# Side-chain changes in a minibinder for an Aspergillaceae saposin B-type protein

The target was a saposin B-type domain-containing protein from Aspergillaceae, possibly one domain of it: MKLTLLTMLSALSVTWAIPFTSGADNVLARRDAECDFCKDVNGRMIQEIGNFRTEEKIVSTLENICSLYKRSEQSKCDNFIEKNANELIHILVEESDPSAACTLLGSCV

The starting design was a helical minibinder of 72 residues: LKKLATKILVELSRETPQNPEGRELFRQLFREVRRELRKNGRNEKKFKKAAQKIAEKFREQIREVKERQFLQ

Folding the sequences together gives this model.
Amino acid sequence: MKLTLLTMLSALSVTWAIPFTSGADNVLARRDAECDFCKDVNGRMIQEIGNFRTEEKIVSTLENICSLYKRSEQSKCDNFIEKNANELIHILVEESDPSAACTLLGSCV
Amino acid sequence: LKKLATKILVELSRETPQNPEGRELFRQLFREVRRELRKNGRNEKKFKKAAQKIAEKFREQIREVKERQFLQ
Repeated sequence: MKLTLLTMLSALSVTWAIPFTSGADNVLARRDAECDFCKDVNGRMIQEIGNFRTEEKIVSTLENICSLYKRSEQSKCDNFIEKNANELIHILVEESDPSAACTLLGSCV
Repeated sequence: LKKLATKILVELSRETPQNPEGRELFRQLFREVRRELRKNGRNEKKFKKAAQKIAEKFREQIREVKERQFLQ
């Protein structure tokens, strides 16, 4: 059991620290993952909204969409939805492309 | 239950200024409504009362944002 030592880099990393910053790859992978997750959420929302592109349908979908994710990702989904709720209501009334929506949100380039 | 929450959020979304301060307030509003729905989602009367209180607080905060922008 690695305990204290000096190895701060290992001992504290149970929850957060395998991806150590040895290069730029971790940063690029994180941004790609954020973009991909945004597109996944918006894709599911657009599918659920279907032809009913009303504020009521969008809001009700926002309330339910995170239950489609497995438990380990529900917090991530909840944070995403809460951060972007107002913007999503206005964007998804007209936008049908998850990539475009995510570019407008700033999650993708 | 969820229909009431949805209706409130839609109304308040329309009242939200499209600037960073308004979006942050709506984010807090959305979080509070979701929390209240989990807490009182089976008691429509309690949820409605709590949601109206949350909405009143939000409208007050929005008024303050608009007054600050006016600098008066």

The site lay on target helices, in the stretches E55 to N64 and D78 to H90. It combined nonpolar residues such as V59, I81, A85 and I89 with many acidic ones. Binder helix 1 faced mainly the first stretch, while helix 2 and the loop before it faced the second. Every structure here, and every gain, loss or tie, was a computational estimate rather than a measurement.

Each step was compared with the current lead, initially the starting design.

Step 1. T6V and N19S together were predicted to be neutral. In binder helix 1, T6 had rested against target E56 and V59 and hydrogen-bonded to E63. Valine, similar in shape but lacking the hydroxyl, lost that bond and added contact with S60. Loop position 19 made no lasting contact either way. Elsewhere, binder F30 and R34 reached target E63, while binder K2 lost its hydrogen bond to N64. These exchanges may have balanced out, and neither substitution was kept.

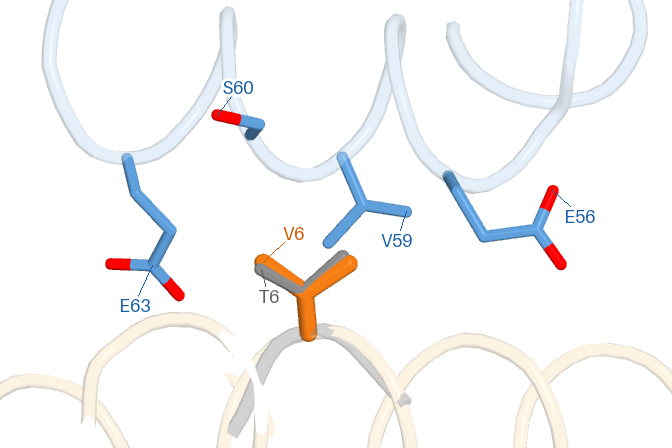
T6V near target E56, V59, S60 and E63, with the old side chain in gray, the new one in orange and target residues in blue. These views use one predicted model apiece and draw its polar contacts as dashes; some don't hold up in repeat predictions, and the text doesn't count them.

Step 2. L9A was predicted to destabilize the complex severely. L9, in helix 1, had leaned against target V59, and with alanine the binder could no longer be placed reliably. A methyl group was probably too short to cover the valine. Leucine stayed.

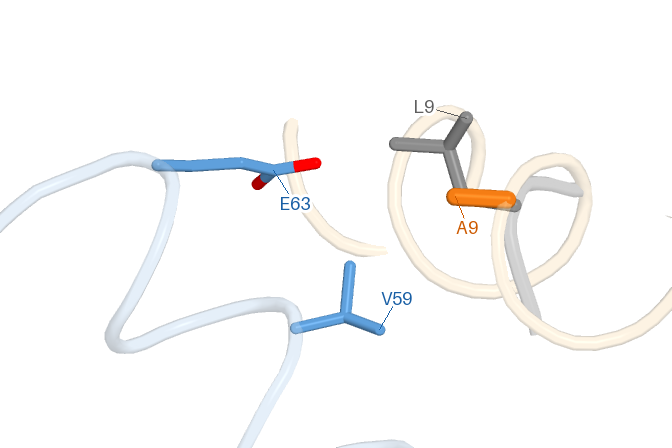
L9A, shown with target V59 and E63.

Step 3. With F26V, the modelled interface deteriorated sharply. From helix 2, the phenylalanine ring had lain across target A85, N86 and I89. The valine variant had no dependable binding geometry, which suggested that a small nonpolar side chain could not replace the broad ring. It was dropped.

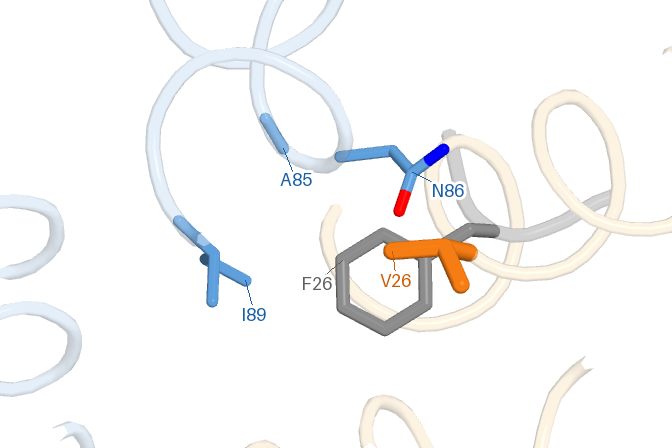
F26V, shown with target A85, N86 and I89.

Step 4. L9Q combined with Q18H ranked lower and was discarded. The first substitution put a polar amide where leucine had met target V59, and the second replaced a loop glutamine that had hydrogen-bonded to target H90. The resulting arrangement was too uncertain to show new contacts. Losing leucine was a plausible cause, given step 2, but histidine could have contributed.

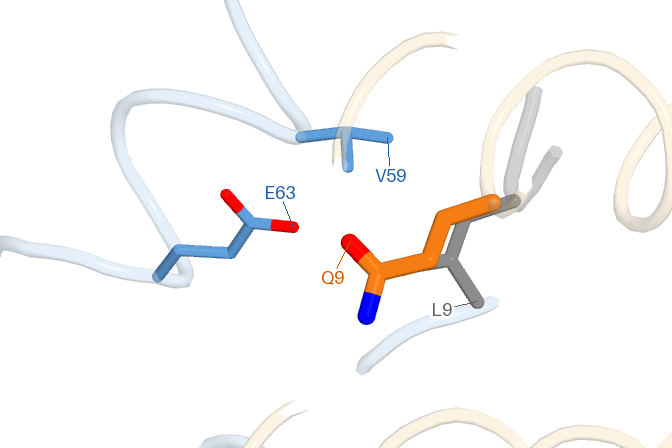
L9Q, shown with target V59 and E63.

Step 5. R14A was expected to reduce affinity. This helix 1 arginine had lain along target E55 and formed a salt bridge with it, whereas alanine made no persistent contact. The acidic side chain apparently needed a long, positive partner, and R14 was retained.

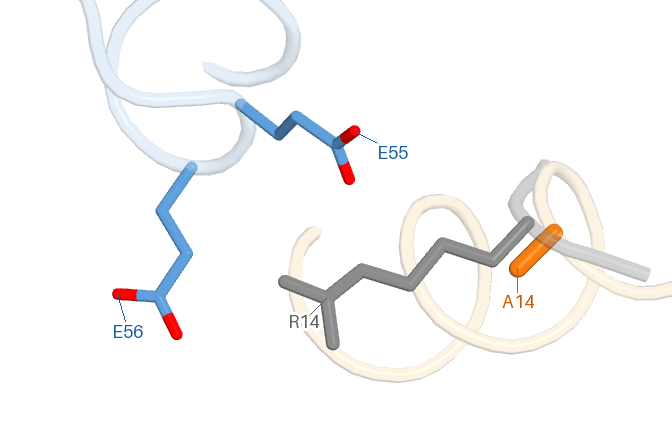
R14A, shown with target E55 and E56.

Step 6. F26N was predicted to be strongly deleterious. A small polar amide replaced the ring over target A85, N86 and I89, and no reliable binding mode emerged. Like valine, asparagine probably left too much of this patch uncovered. The current lead was unchanged.

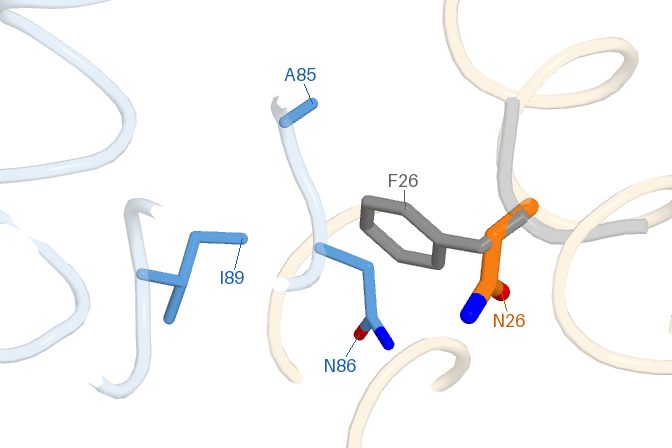
F26N, shown with target A85, N86 and I89.

Step 7. Q18R with R34K was predicted to stabilize the complex greatly, and the pair entered the current lead. In the loop, Q18 had hydrogen-bonded to target H90; arginine lay against H90 and added a salt bridge to E87. In helix 2, K34 preserved the salt bridges that R34 had made with target D78 and E82. Binder T16 also gained contact with N86, and binder F30 with E63. The new charge pair was an attractive explanation, though this step alone could not divide the credit.

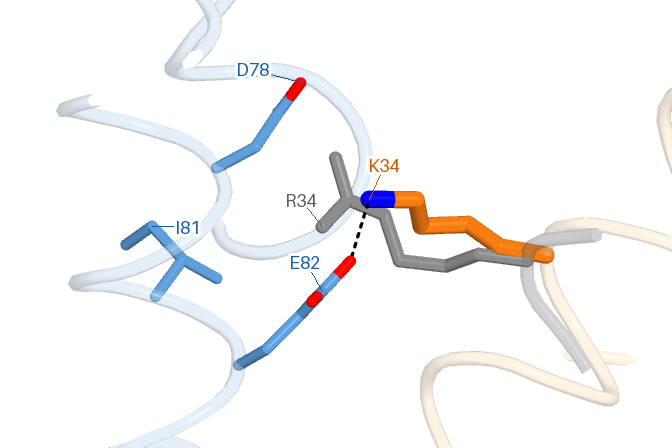
R34K, shown with target D78, I81 and E82.

Step 8. After R27A, the modelled interface improved, and alanine was carried forward. In helix 2, R27 had hydrogen-bonded to target N79 and pressed against E82 and K83, while alanine only grazed the latter two. Contacts alone did not explain the gain. Removing a positive charge beside K83, or alanine's preference for helices, may have helped.

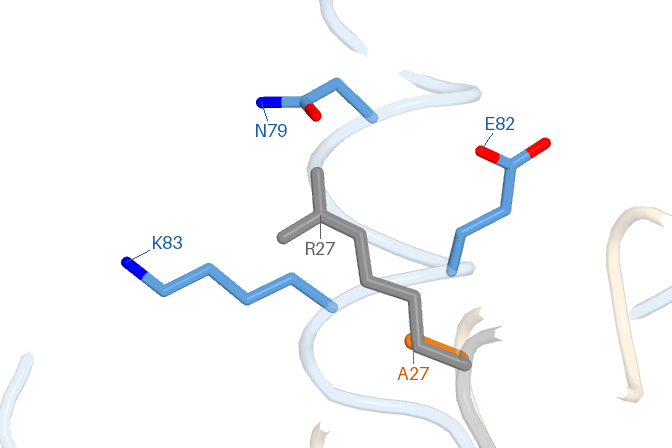
R27A, shown with target N79, E82 and K83.

Step 9. K7E and K34Y together were predicted to be deleterious. K7, in helix 1, had only brushed target E56, and glutamate made no stable contact. Tyrosine at 34 touched target E63 but gave up the salt bridges to D78 and E82. Both substitutions made the binder less positive against an acidic surface, so either could have mattered. Neither was adopted.

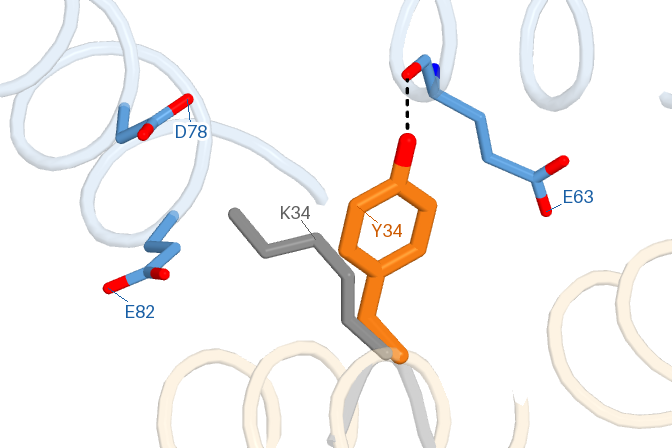
K34Y, shown with target E63, D78 and E82.

Step 10. K34R ranked about level with the current lead, so lysine remained. Arginine formed the same salt bridges with target D78 and E82, although binder R31 lost its own to E82. Either positive residue seemed adequate here, which pointed to Q18R as the likelier source of the gain in step 7.

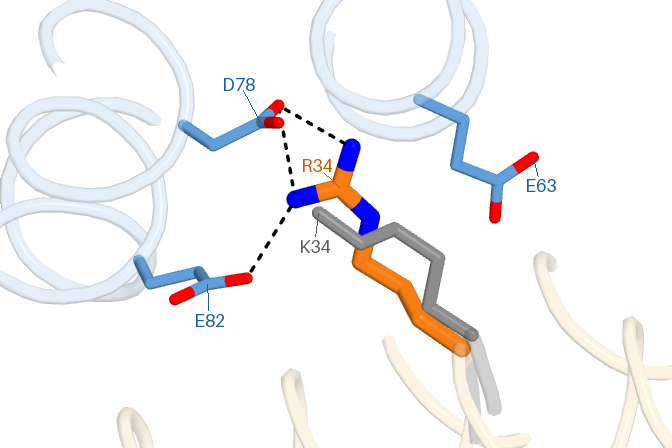
K34R, shown with target E63, D78 and E82.

Step 11. A5Q with K7G left predicted affinity essentially unchanged. In helix 1, glutamine made fuller contact with target E63 than alanine had, while glycine lost lysine's glancing touch on E56. Both positions appeared peripheral, unless opposing effects had cancelled. The pair was not taken forward.

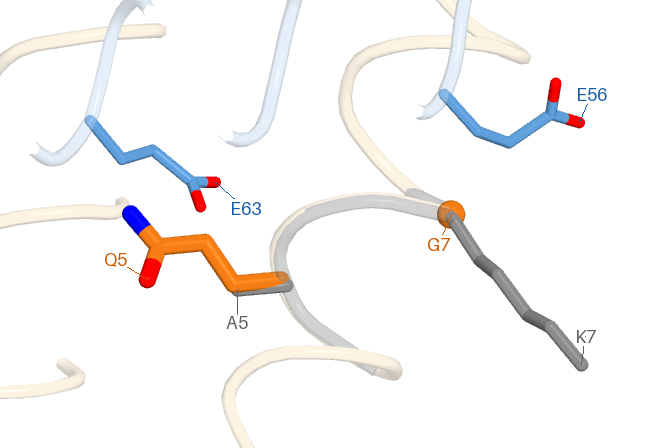
A5Q and K7G, shown with target E56 and E63.

Step 12. R18I together with F26W ranked far lower and was rejected. Isoleucine could not reproduce the loop's salt bridge to target E87, and tryptophan brought a bulkier ring to the patch at A85, N86 and I89. The binder's position became uncertain. Lost charge pairing, crowding or both could have been responsible.

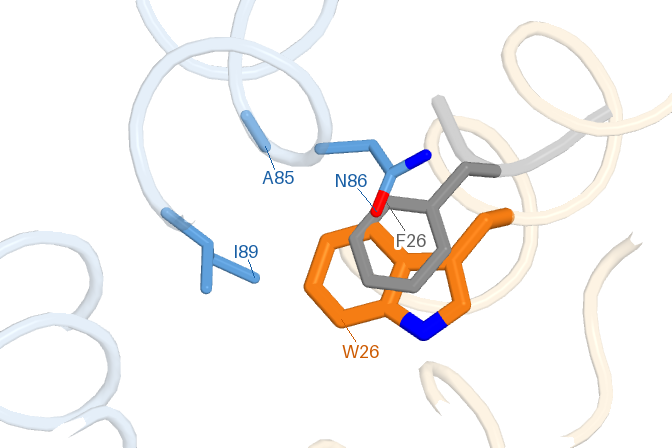
F26W, shown with target A85, N86 and I89.

Step 13. R18K was predicted to destabilize the complex. Lysine still touched target H90 but lost the salt bridge to E87. Positive charge alone therefore seemed insufficient in this loop, where arginine's longer reach and broad guanidinium group may have let it engage both residues. Arginine was kept.

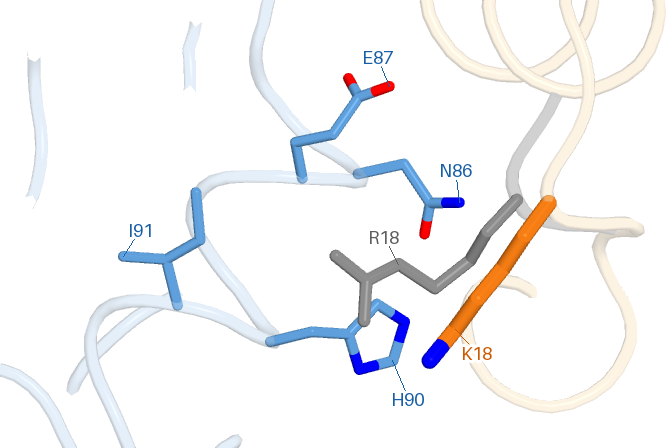
R18K, shown with target N86, E87, H90 and I91.

Step 14. With R23Q and R31M, both in helix 2, the modelled interface deteriorated. Glutamine maintained R23's contact with target E87 and added a hydrogen bond. Methionine stayed against target E82 but could not form R31's salt bridge. The new bond perhaps failed to repay the loss of positive charge, though the two effects were not separated. Both arginines stayed.

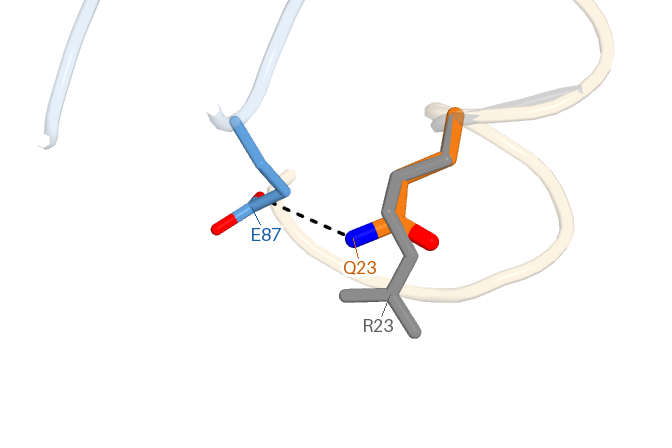
R23Q, shown with target E87.

Step 15. T6Y plus R18S was expected to reduce affinity. Tyrosine kept a hydrogen bond to target E63 and lay against V59, S60 and E63, leaving E56. Serine lost arginine's hold on target E87 and H90, and binder F30 lost contact with E63. Step 13 made the loss of R18 a likely cause, leaving tyrosine's own effect unclear. The pair was set aside.

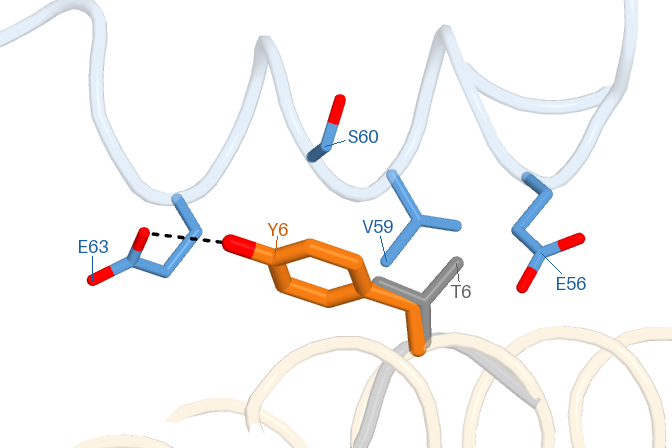
T6Y near target E56, V59, S60 and E63, with the old binder superimposed on the new pose.

Step 16. T6I was predicted to be beneficial and joined the current lead. Isoleucine gave up threonine's hydrogen bond to target E63 and settled against E56, V59 and S60. Valine had touched the same residues in step 1 without a gain, so the extra carbon may have filled the space better. That comparison was imperfect, since valine had come with N19S in an earlier design.

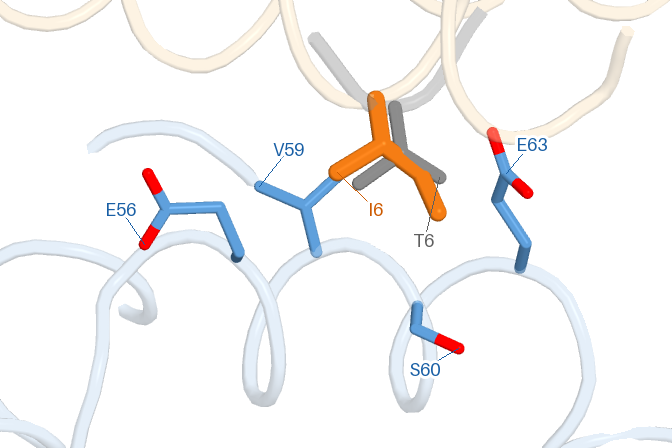
T6I, shown with target E56, V59, S60 and E63.

Step 17. R23N with E64A ranked lower and was not retained. Asparagine kept contact with target E87 and added hydrogen bonds to N86 and E87. Binder position 64, in helix 3, had no sustained target contact before or after. The contacts did not account for the decline; weaker attraction to E87 or an effect on the binder's own fold was possible.

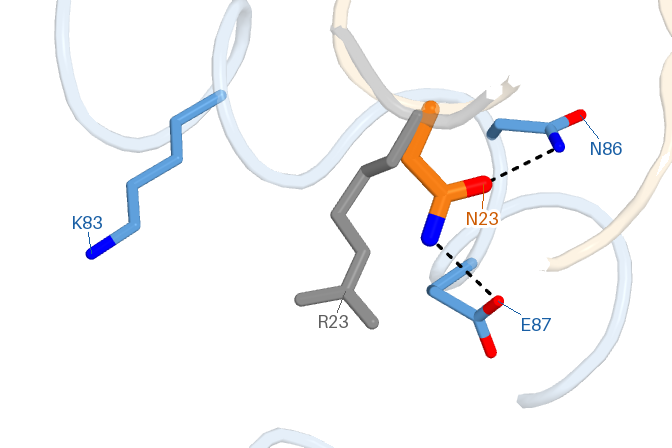
R23N, shown with target K83, N86 and E87.

The best design overall came from step 16 and carried T6I, Q18R, R27A and R34K. It ranked far higher than the start, with a confidently predicted interface.

Its sequence was: LKKLAIKILVELSRETPRNPEGRELFAQLFREVKRELRKNGRNEKKFKKAAQKIAEKFREQIREVKERQFLQ

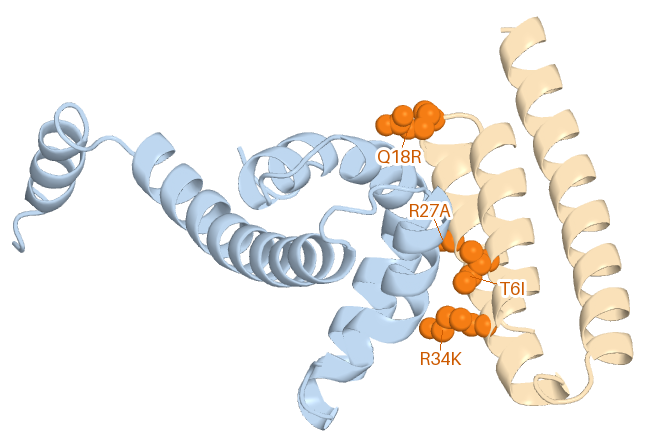
The final complex, with the target in pale blue, the binder in pale orange and side chains that differ from the start as orange spheres.

For this target, the predictions favored a nonpolar center bordered by positive charge. Binder I6 and L9 covered target V59, and F26 covered A85, N86 and I89. Binder V10 and F30 extended that center and S13 hydrogen-bonded to N86 and H90, though none of these three was varied.

Around the center, the predictions favored arginine at binder position 14 for target E55, arginine specifically at 18 for E87 and H90, and lysine or arginine at 34 for D78 and E82. Support for R23 and R31 was weaker, coming only from paired substitutions. At 27, beside target K83, alanine was preferred to arginine. The changes to avoid were shrinking L9 or F26, removing the salt bridges at 14 or 18, and probably trading other positive residues near target acids for neutral ones, even when those added hydrogen bonds.